The target is a BON domain-containing protein from Noviherbaspirillum: MKKLVYPVMLACTLLAAGCGTFGGDRKDGDNRTAGAVVDDALITSKVKAALLKDPDISGFKINVDTAKGVVSLKGEVKTLALRRKAESIASGVEGVRKVDNQLIITG

The starting binder is a nanobody, numbered sequentially along its chain: QVQLVESGGGLVQAGDSLTLSCAASGRTSSIYAMGWFRQHPGKEREFVASIFLSFGLTYYADSVKGRFTISRDDVKNMVYLQMNSLKPEDTAVYYCAALRSYSGVRRPDRYDYWGQGTQVTVSS

Co-folded model of the target and the binder:
Amino acid sequence: MKKLVYPVMLACTLLAAGCGTFGGDRKDGDNRTAGAVVDDALITSKVKAALLKDPDISGFKINVDTAKGVVSLKGEVKTLALRRKAESIASGVEGVRKVDNQLIITG
Amino acid sequence: QVQLVESGGGLVQAGDSLTLSCAASGRTSSIYAMGWFRQHPGKEREFVASIFLSFGLTYYADSVKGRFTISRDDVKNMVYLQMNSLKPEDTAVYYCAALRSYSGVRRPDRYDYWGQGTQVTVSS
Repeated sequence: MKKLVYPVMLACTLLAAGCGTFGGDRKDGDNRTAGAVVDDALITSKVKAALLKDPDISGFKINVDTAKGVVSLKGEVKTLALRRKAESIASGVEGVRKVDNQLIITG
Repeated sequence: QVQLVESGGGLVQAGDSLTLSCAASGRTSSIYAMGWFRQHPGKEREFVASIFLSFGLTYYADSVKGRFTISRDDVKNMVYLQMNSLKPEDTAVYYCAALRSYSGVRRPDRYDYWGQGTQVTVSS
């Protein structure tokens, strides 16, 4: 029987049979280390969403990758101001340690 | 060289509001963002809020979102933190900081200039 890491909701641990439910859900602290690694994919999703919501940036194709909290931005934008704005938006997402801005300015 | 001076800290009761101010002087043209950080006793500095001086973008720690607002006054070269609905957990030394890049806005180790801090104490 596996020891489950666990949260409380005032709730308790449940034995899970390989399902990712709850506890998952959180019990509140169960999977510390794995959470840190998975956060890069979540950071990438949040950065992509944040760039898509911005009316000045959303019209440009920007590729976003994250490794160990470093977000890389690749693609083309038209101006230095837009390149800086994209970096600012990415830097504002929680978990981002640094932005490696590889956007090229076309003009 | 940039100097930052905070003011507005003090002792208040839970539920009260306070406004912190940060005056920036010196060679401020290289500053792209300003932020507020806080340090609870025995802990490391943690992010509270930031504002990019271009674009008007603001970011908040989840623990203060909806209660705190960062803003700036372009004319006076001031940045403010309006703190509403204060809780005892908000008790800390609050620091203003300035960032010379567009990256690292939530990370205290990336900020280049720091004020000396102002104490905020929220009694229950």

Every structure and every effect on binding described here is a computed prediction, with nothing measured.

## Design 1: Arg110Asn

Problem: The binder's Arg110, in CDR3, hydrogen-bonds to the backbone of the target's Arg97. What does Arg110Asn do to affinity?

Solution: It is predicted to reduce it sharply. No reliable binding pose emerges, perhaps because asparagine is too short to reach that backbone. The starting design remains the reference for comparison.

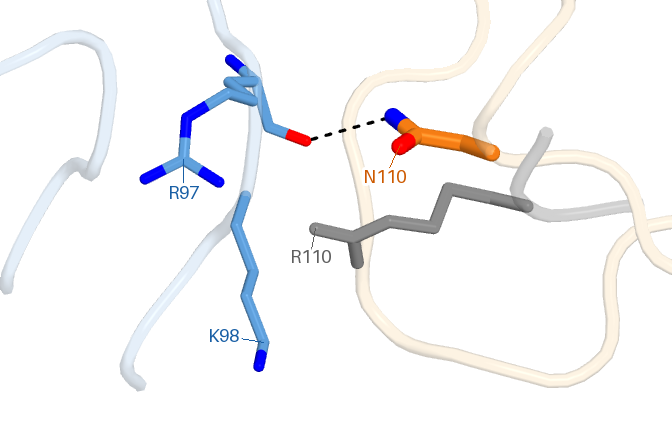
Arg110Asn near the target's Arg97 and Lys98, with the old side chain gray, the new one orange and target residues blue. These views use one predicted model apiece and draw its polar contacts as dashes; only those that persist from model to model count as bonds in the text.

## Design 2: Arg107Gln

Problem: Arg107, in the binder's CDR3, rests against the target's Arg97, bringing two positive charges together. How does Arg107Gln alter the interaction?

Solution: The predicted interaction is enhanced. Gln107 keeps the contact with Arg97 and adds a hydrogen bond to the backbone of the target's Val96. A neutral amide probably relieves the repulsion while still being long enough to pack. This design becomes the reference.

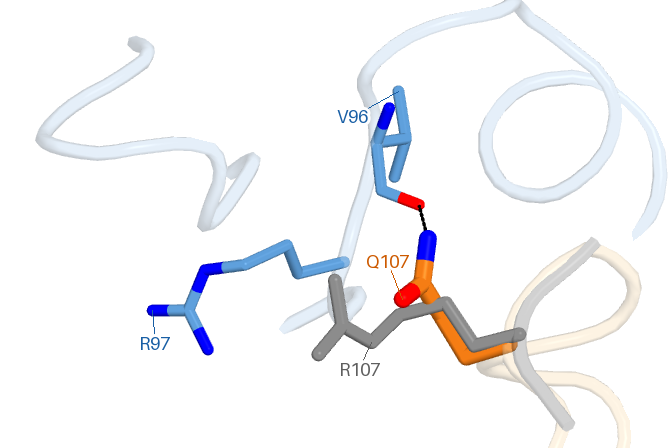
Arg107Gln beside the target's Val96 and Arg97.

## Design 3: Phe52Ile

Problem: The binder's Phe52, in CDR2, lies against Ser88 on a target helix. What happens to affinity when Phe52Ile is introduced?

Solution: Predicted affinity falls steeply, and the binder can no longer be placed with confidence. Isoleucine is hydrophobic too, but its smaller, branched shape probably cannot cover the helix as the flat ring does.

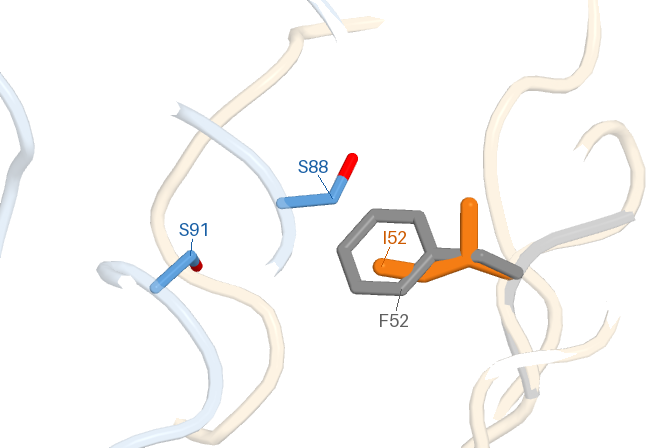
Phe52Ile laid onto the reference pose, near the target's Ser88 and Ser91.

## Design 4: Tyr102Gln

Problem: Tyr102, in the binder's CDR3, leans on the target's helical Arg84 and Glu87. Is Tyr102Gln a good or bad idea for binding?

Solution: A bad idea, by the prediction: binding drops greatly and the pose becomes uncertain. The ring likely offers these two long side chains a broad surface that slim, flexible glutamine lacks.

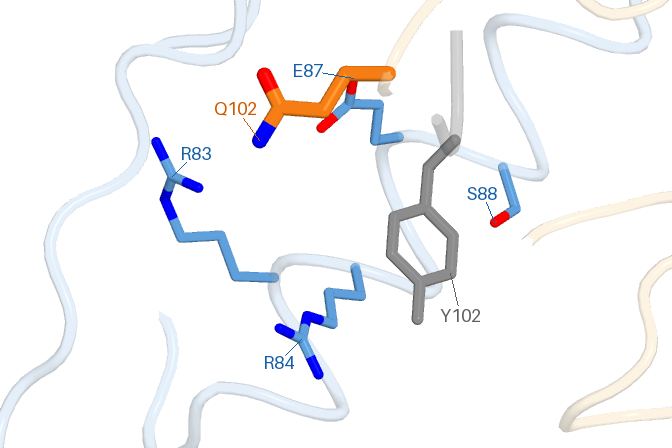
Tyr102Gln laid onto the reference pose, with the target's Arg83, Arg84, Glu87 and Ser88.

## Design 5: Phe55Tyr

Problem: The binder's Phe55, in CDR2, covers the target's Arg84, Lys85 and Ser88. Does Phe55Tyr make the binder stickier?

Solution: No, it is predicted to be much less sticky. Tyr55 hydrogen-bonds to the target's Ala81 backbone and still touches Arg84 and Lys85, but leaves Ser88. Elsewhere, the binder's Tyr59 gains a hydrogen bond to the Ser88 backbone, while its Ser103 trades a hydrogen bond to the target's Val99 backbone for simple packing. Accommodating the hydroxyl seems to shift the fit, at a cost the new bonds do not repay.

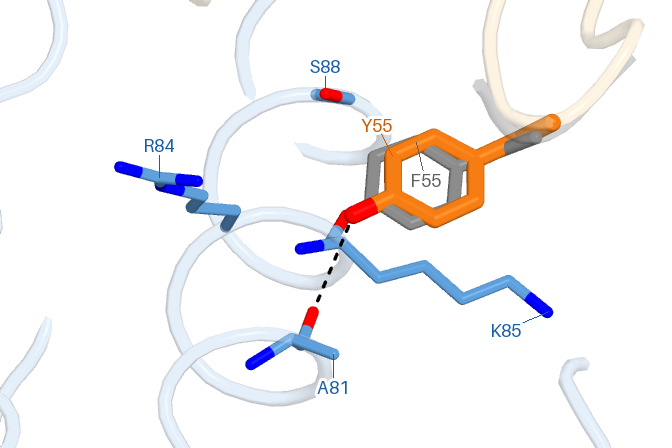
Phe55Tyr among the target's Ala81, Arg84, Lys85 and Ser88.

## Design 6: Phe52His

Problem: The binder's Phe52 sits on the target's Ser88. What is the effect of Phe52His on binding?

Solution: Negative, and strongly so in the prediction, which yields no dependable pose. Histidine keeps a flat ring, but a smaller, polar one. Taken with the isoleucine result, this suggests that the site needs both ring shape and nonpolar bulk.

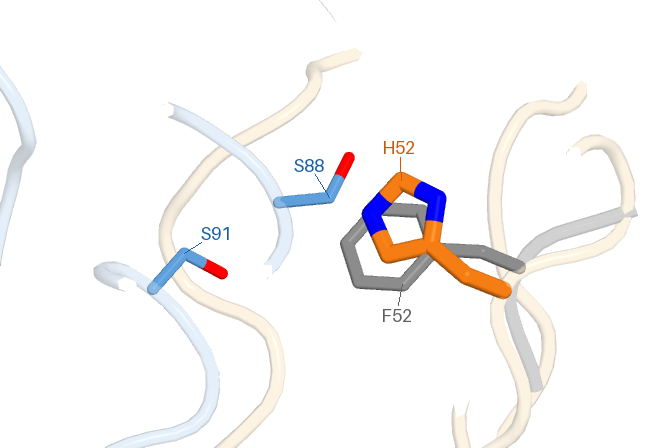
Phe52His near the target's Ser88 and Ser91.

## Design 7: Leu57Ile

Problem: In the reference, the binder's CDR2 residue Leu57 also touches the target's Ser88. What does Leu57Ile do to affinity?

Solution: It greatly reduces predicted affinity. Ile57 meets the target's Lys85 instead. As with Phe55Tyr, the binder's Tyr59 gains a hydrogen bond to the Ser88 backbone, and its Ser103 packs against the target's Val99 but loses the hydrogen bond there. Moving the side chain's branch closer to the backbone may be enough to reseat the binder.

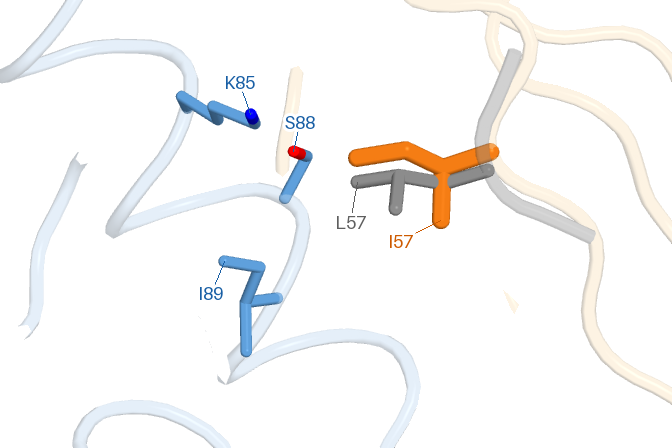
Leu57Ile beside the target's Lys85, Ser88 and Ile89.

## Design 8: Phe52Thr

Problem: The ring of the binder's Phe52 contacts the target's Ser88. How does Phe52Thr alter the interaction?

Solution: The modelled interaction is severely diminished, with no trustworthy pose. Threonine could in principle hydrogen-bond to a serine, but it is small and partly polar. Like isoleucine and histidine, it probably cannot replace the broad nonpolar face of phenylalanine.

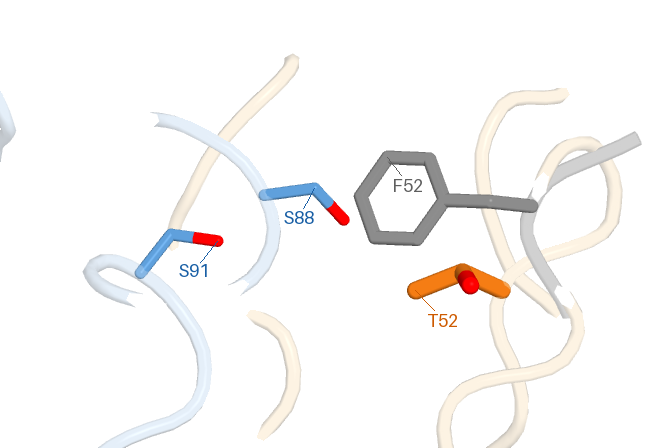
Phe52Thr near the target's Ser88 and Ser91.

## Design 9: Leu57Val

Problem: The binder's Leu57 rests on the target's Ser88. What happens to affinity with Leu57Val?

Solution: Computed affinity falls a long way, and no convincing pose is found. Valine branches next to the backbone, as isoleucine does, and is a carbon smaller. Both results suggest that leucine's more distant branch is what fits against the helix.

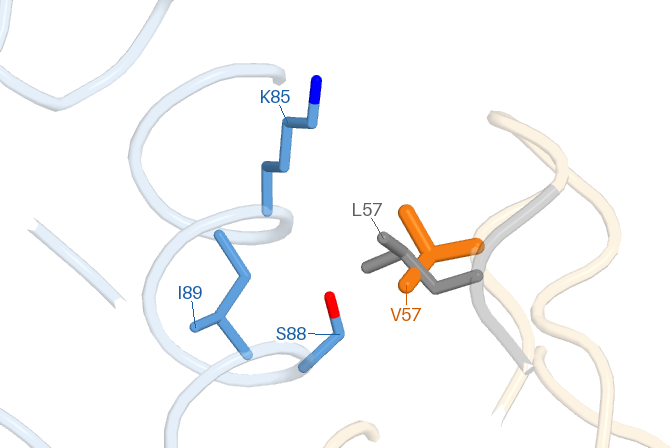
Leu57Val with the target's Lys85, Ser88 and Ile89.

## Design 10: Tyr32Lys

Problem: Tyr32, in the binder's CDR1, makes no lasting contact with the target. Is Tyr32Lys a good or bad idea for binding?

Solution: A good idea, as predicted affinity rises. Lys32 has no consistent target contact either, so the contacts do not explain the gain. This design, carrying Arg107Gln/Tyr32Lys, becomes the reference.

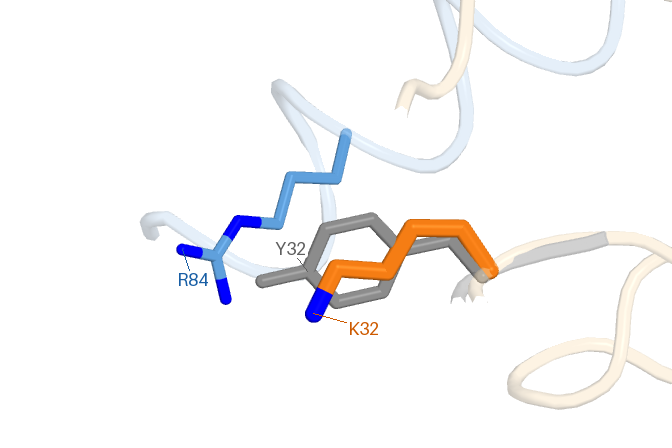
Tyr32Lys shown with the target's Arg84.

## Design 11: Phe55Val

Problem: The binder's Phe55 spans the target's Arg84, Lys85 and Ser88. Does Phe55Val make the binder stickier?

Solution: No, far less sticky in the prediction. Val55 keeps no stable hold on the target. The binder's Leu57 also comes away from Ser88, and its Ser103 loses the hydrogen bond to the target's Val99 backbone. With valine apparently too small and tyrosine's hydroxyl disruptive, a plain phenyl ring seems to help seat the neighboring contacts as well as its own.

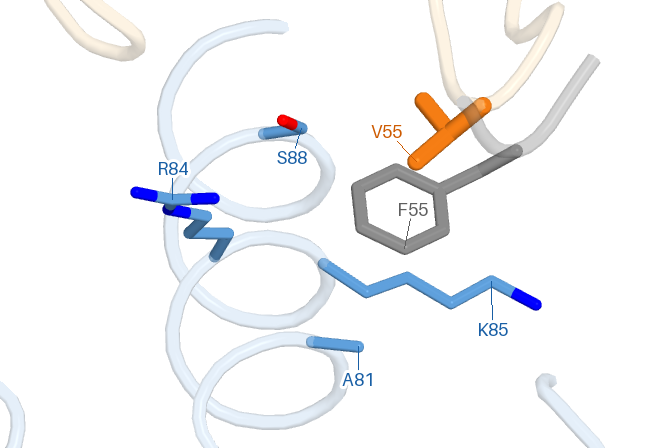
Phe55Val with the target's Ala81, Arg84, Lys85 and Ser88.

## Design 12: Ser54Ala

Problem: Ser54, in the binder's CDR2, has no persistent contact with the target. What is the effect of Ser54Ala on binding?

Solution: Neutral, with predicted binding about the same. Ala54 also stays clear of the target, so the lost hydroxyl probably contributes little. The reference keeps serine.

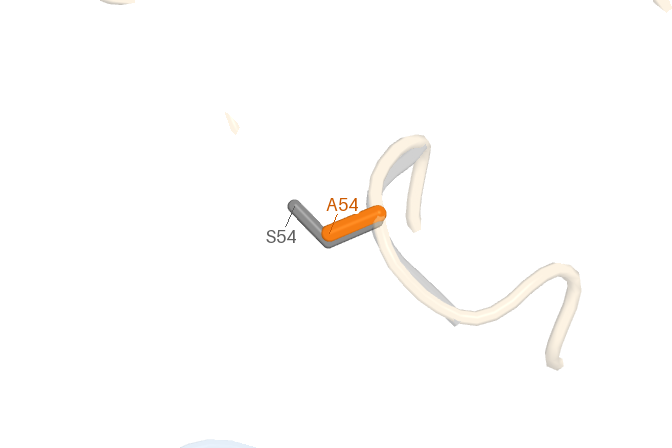
Ser54Ala, with no target residue close enough to be drawn.

## Design 13: Arg106Pro

Problem: Arg106, in the binder's CDR3, lies along the target's Gly92, Val93 and Glu94 and hydrogen-bonds to the Gly92 backbone. What does Arg106Pro do to affinity?

Solution: It is expected to reduce it drastically, and the pose is left unresolved. Proline has neither arginine's reach nor its hydrogen-bond donors, which likely matter where the target's helix gives way to a loop. Its rigid ring may also distort CDR3.

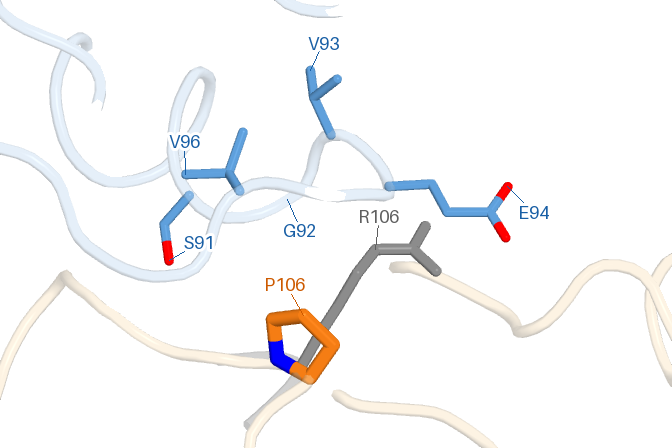
Arg106Pro laid onto the reference pose, near the target's Ser91, Gly92, Val93, Glu94 and Val96.

## Design 14: Arg106Glu

Problem: The binder's Arg106 bonds to the target's Gly92 backbone and runs past Val93 and Glu94. How does Arg106Glu alter the interaction?

Solution: The predicted interaction is greatly diminished, again without a reliable pose. Glutamate's side chain cannot donate a hydrogen bond to a backbone carbonyl, and it would bring negative charge close to Glu94. Together with proline, it points to a need for a long donor here.

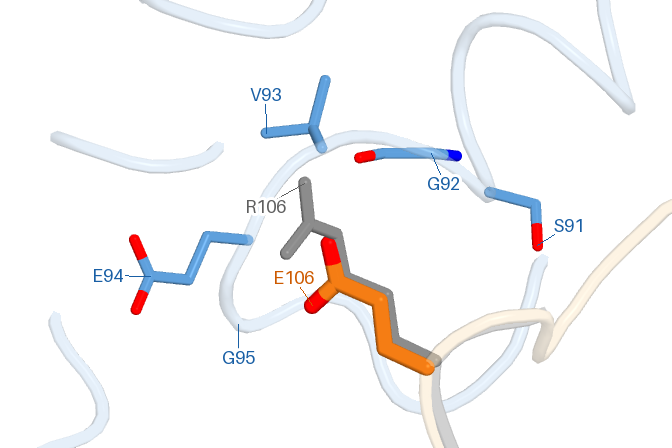
Arg106Glu laid onto the reference pose, along the target's Ser91 to Gly95.

## Design 15: Ser103Leu

Problem: Ser103, in the binder's CDR3, hydrogen-bonds to the backbone of Val99 on a target strand. What happens to affinity when Ser103Leu is introduced?

Solution: Predicted affinity falls heavily, and the binder's placement becomes doubtful. Leucine has no hydroxyl to make that bond, and its bulk probably crowds the space between the target's helix and strand.

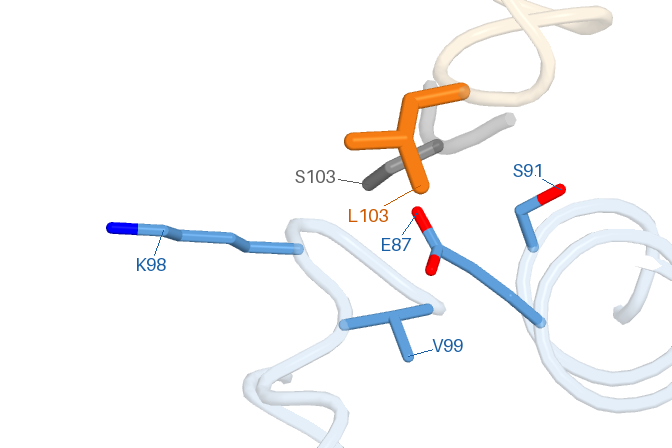
Ser103Leu among the target's Glu87, Ser91, Lys98 and Val99.

## Design 16: Gln107Arg

Problem: The binder's Gln107 hydrogen-bonds to the target's Val96 backbone and rests against Arg97. Is Gln107Arg a good or bad idea for binding?

Solution: A bad idea, as predicted binding drops. Arg107 still touches Arg97, but the Val96 bond disappears and the like charges meet again. The binder's Arg110 regains its hydrogen bond to the Arg97 backbone, which the reference lacks, yet this apparently does not compensate. Glutamine is thus favored with either tyrosine or lysine at binder position 32, and the reference keeps it.

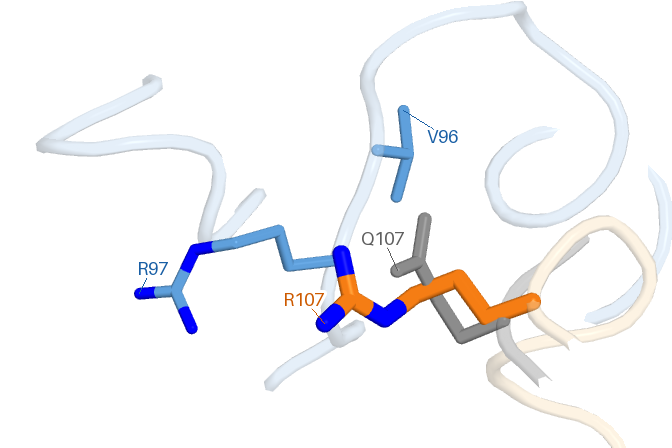
Gln107Arg beside the target's Val96 and Arg97.

## What this target wants from a binder

The best design is Tyr32Lys/Arg107Gln, predicted to bind far better than the start, with a confidently modelled interface: QVQLVESGGGLVQAGDSLTLSCAASGRTSSIKAMGWFRQHPGKEREFVASIFLSFGLTYYADSVKGRFTISRDDVKNMVYLQMNSLKPEDTAVYYCAALRSYSGVRQPDRYDYWGQGTQVTVSS

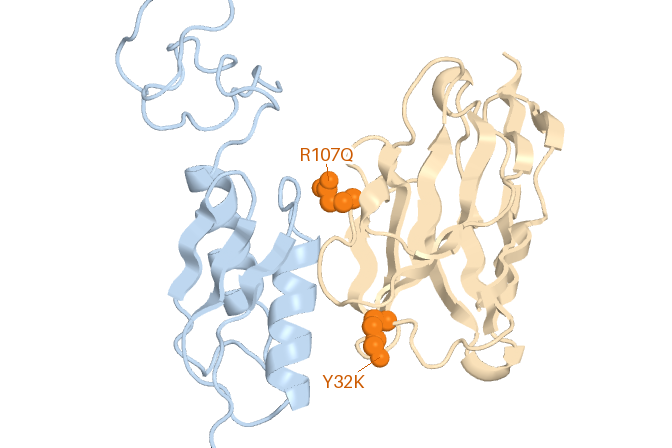
The whole final complex, with the target pale blue, the binder pale orange and the changed side chains, Lys32 and Gln107, as orange spheres.

Against the target's helix, from Arg84 to Ser88, the predictions favor large side chains of particular shapes: the binder's Phe52, Phe55, Leu57 and Tyr102. Every replacement tried at these positions fares much worse in the models, even ones as mild as Phe55Tyr and Leu57Ile.

Along the adjoining loop and strand, they favor side chains that hydrogen-bond to the target's backbone: small Ser103 to Val99, long Arg106 to Gly92 and neutral Gln107 to Val96. The binder's Gly104 and Val105 add bonds from their own backbone to the target's Ser91, and its Tyr59 rests on Gly92, though none of these three is varied here. Arg110 also appears worth keeping, although its hydrogen bond is absent from the final model. Outside the contact surface, lysine is preferred to tyrosine at binder position 32 for reasons that remain unclear, and position 54 accepts serine or alanine.

The predictions argue against shrinking or reshaping the side chains on the helix, replacing Ser103 with a bulky hydrophobic residue, putting proline or glutamate at binder position 106, and placing a positive charge at position 107, beside the target's Arg97.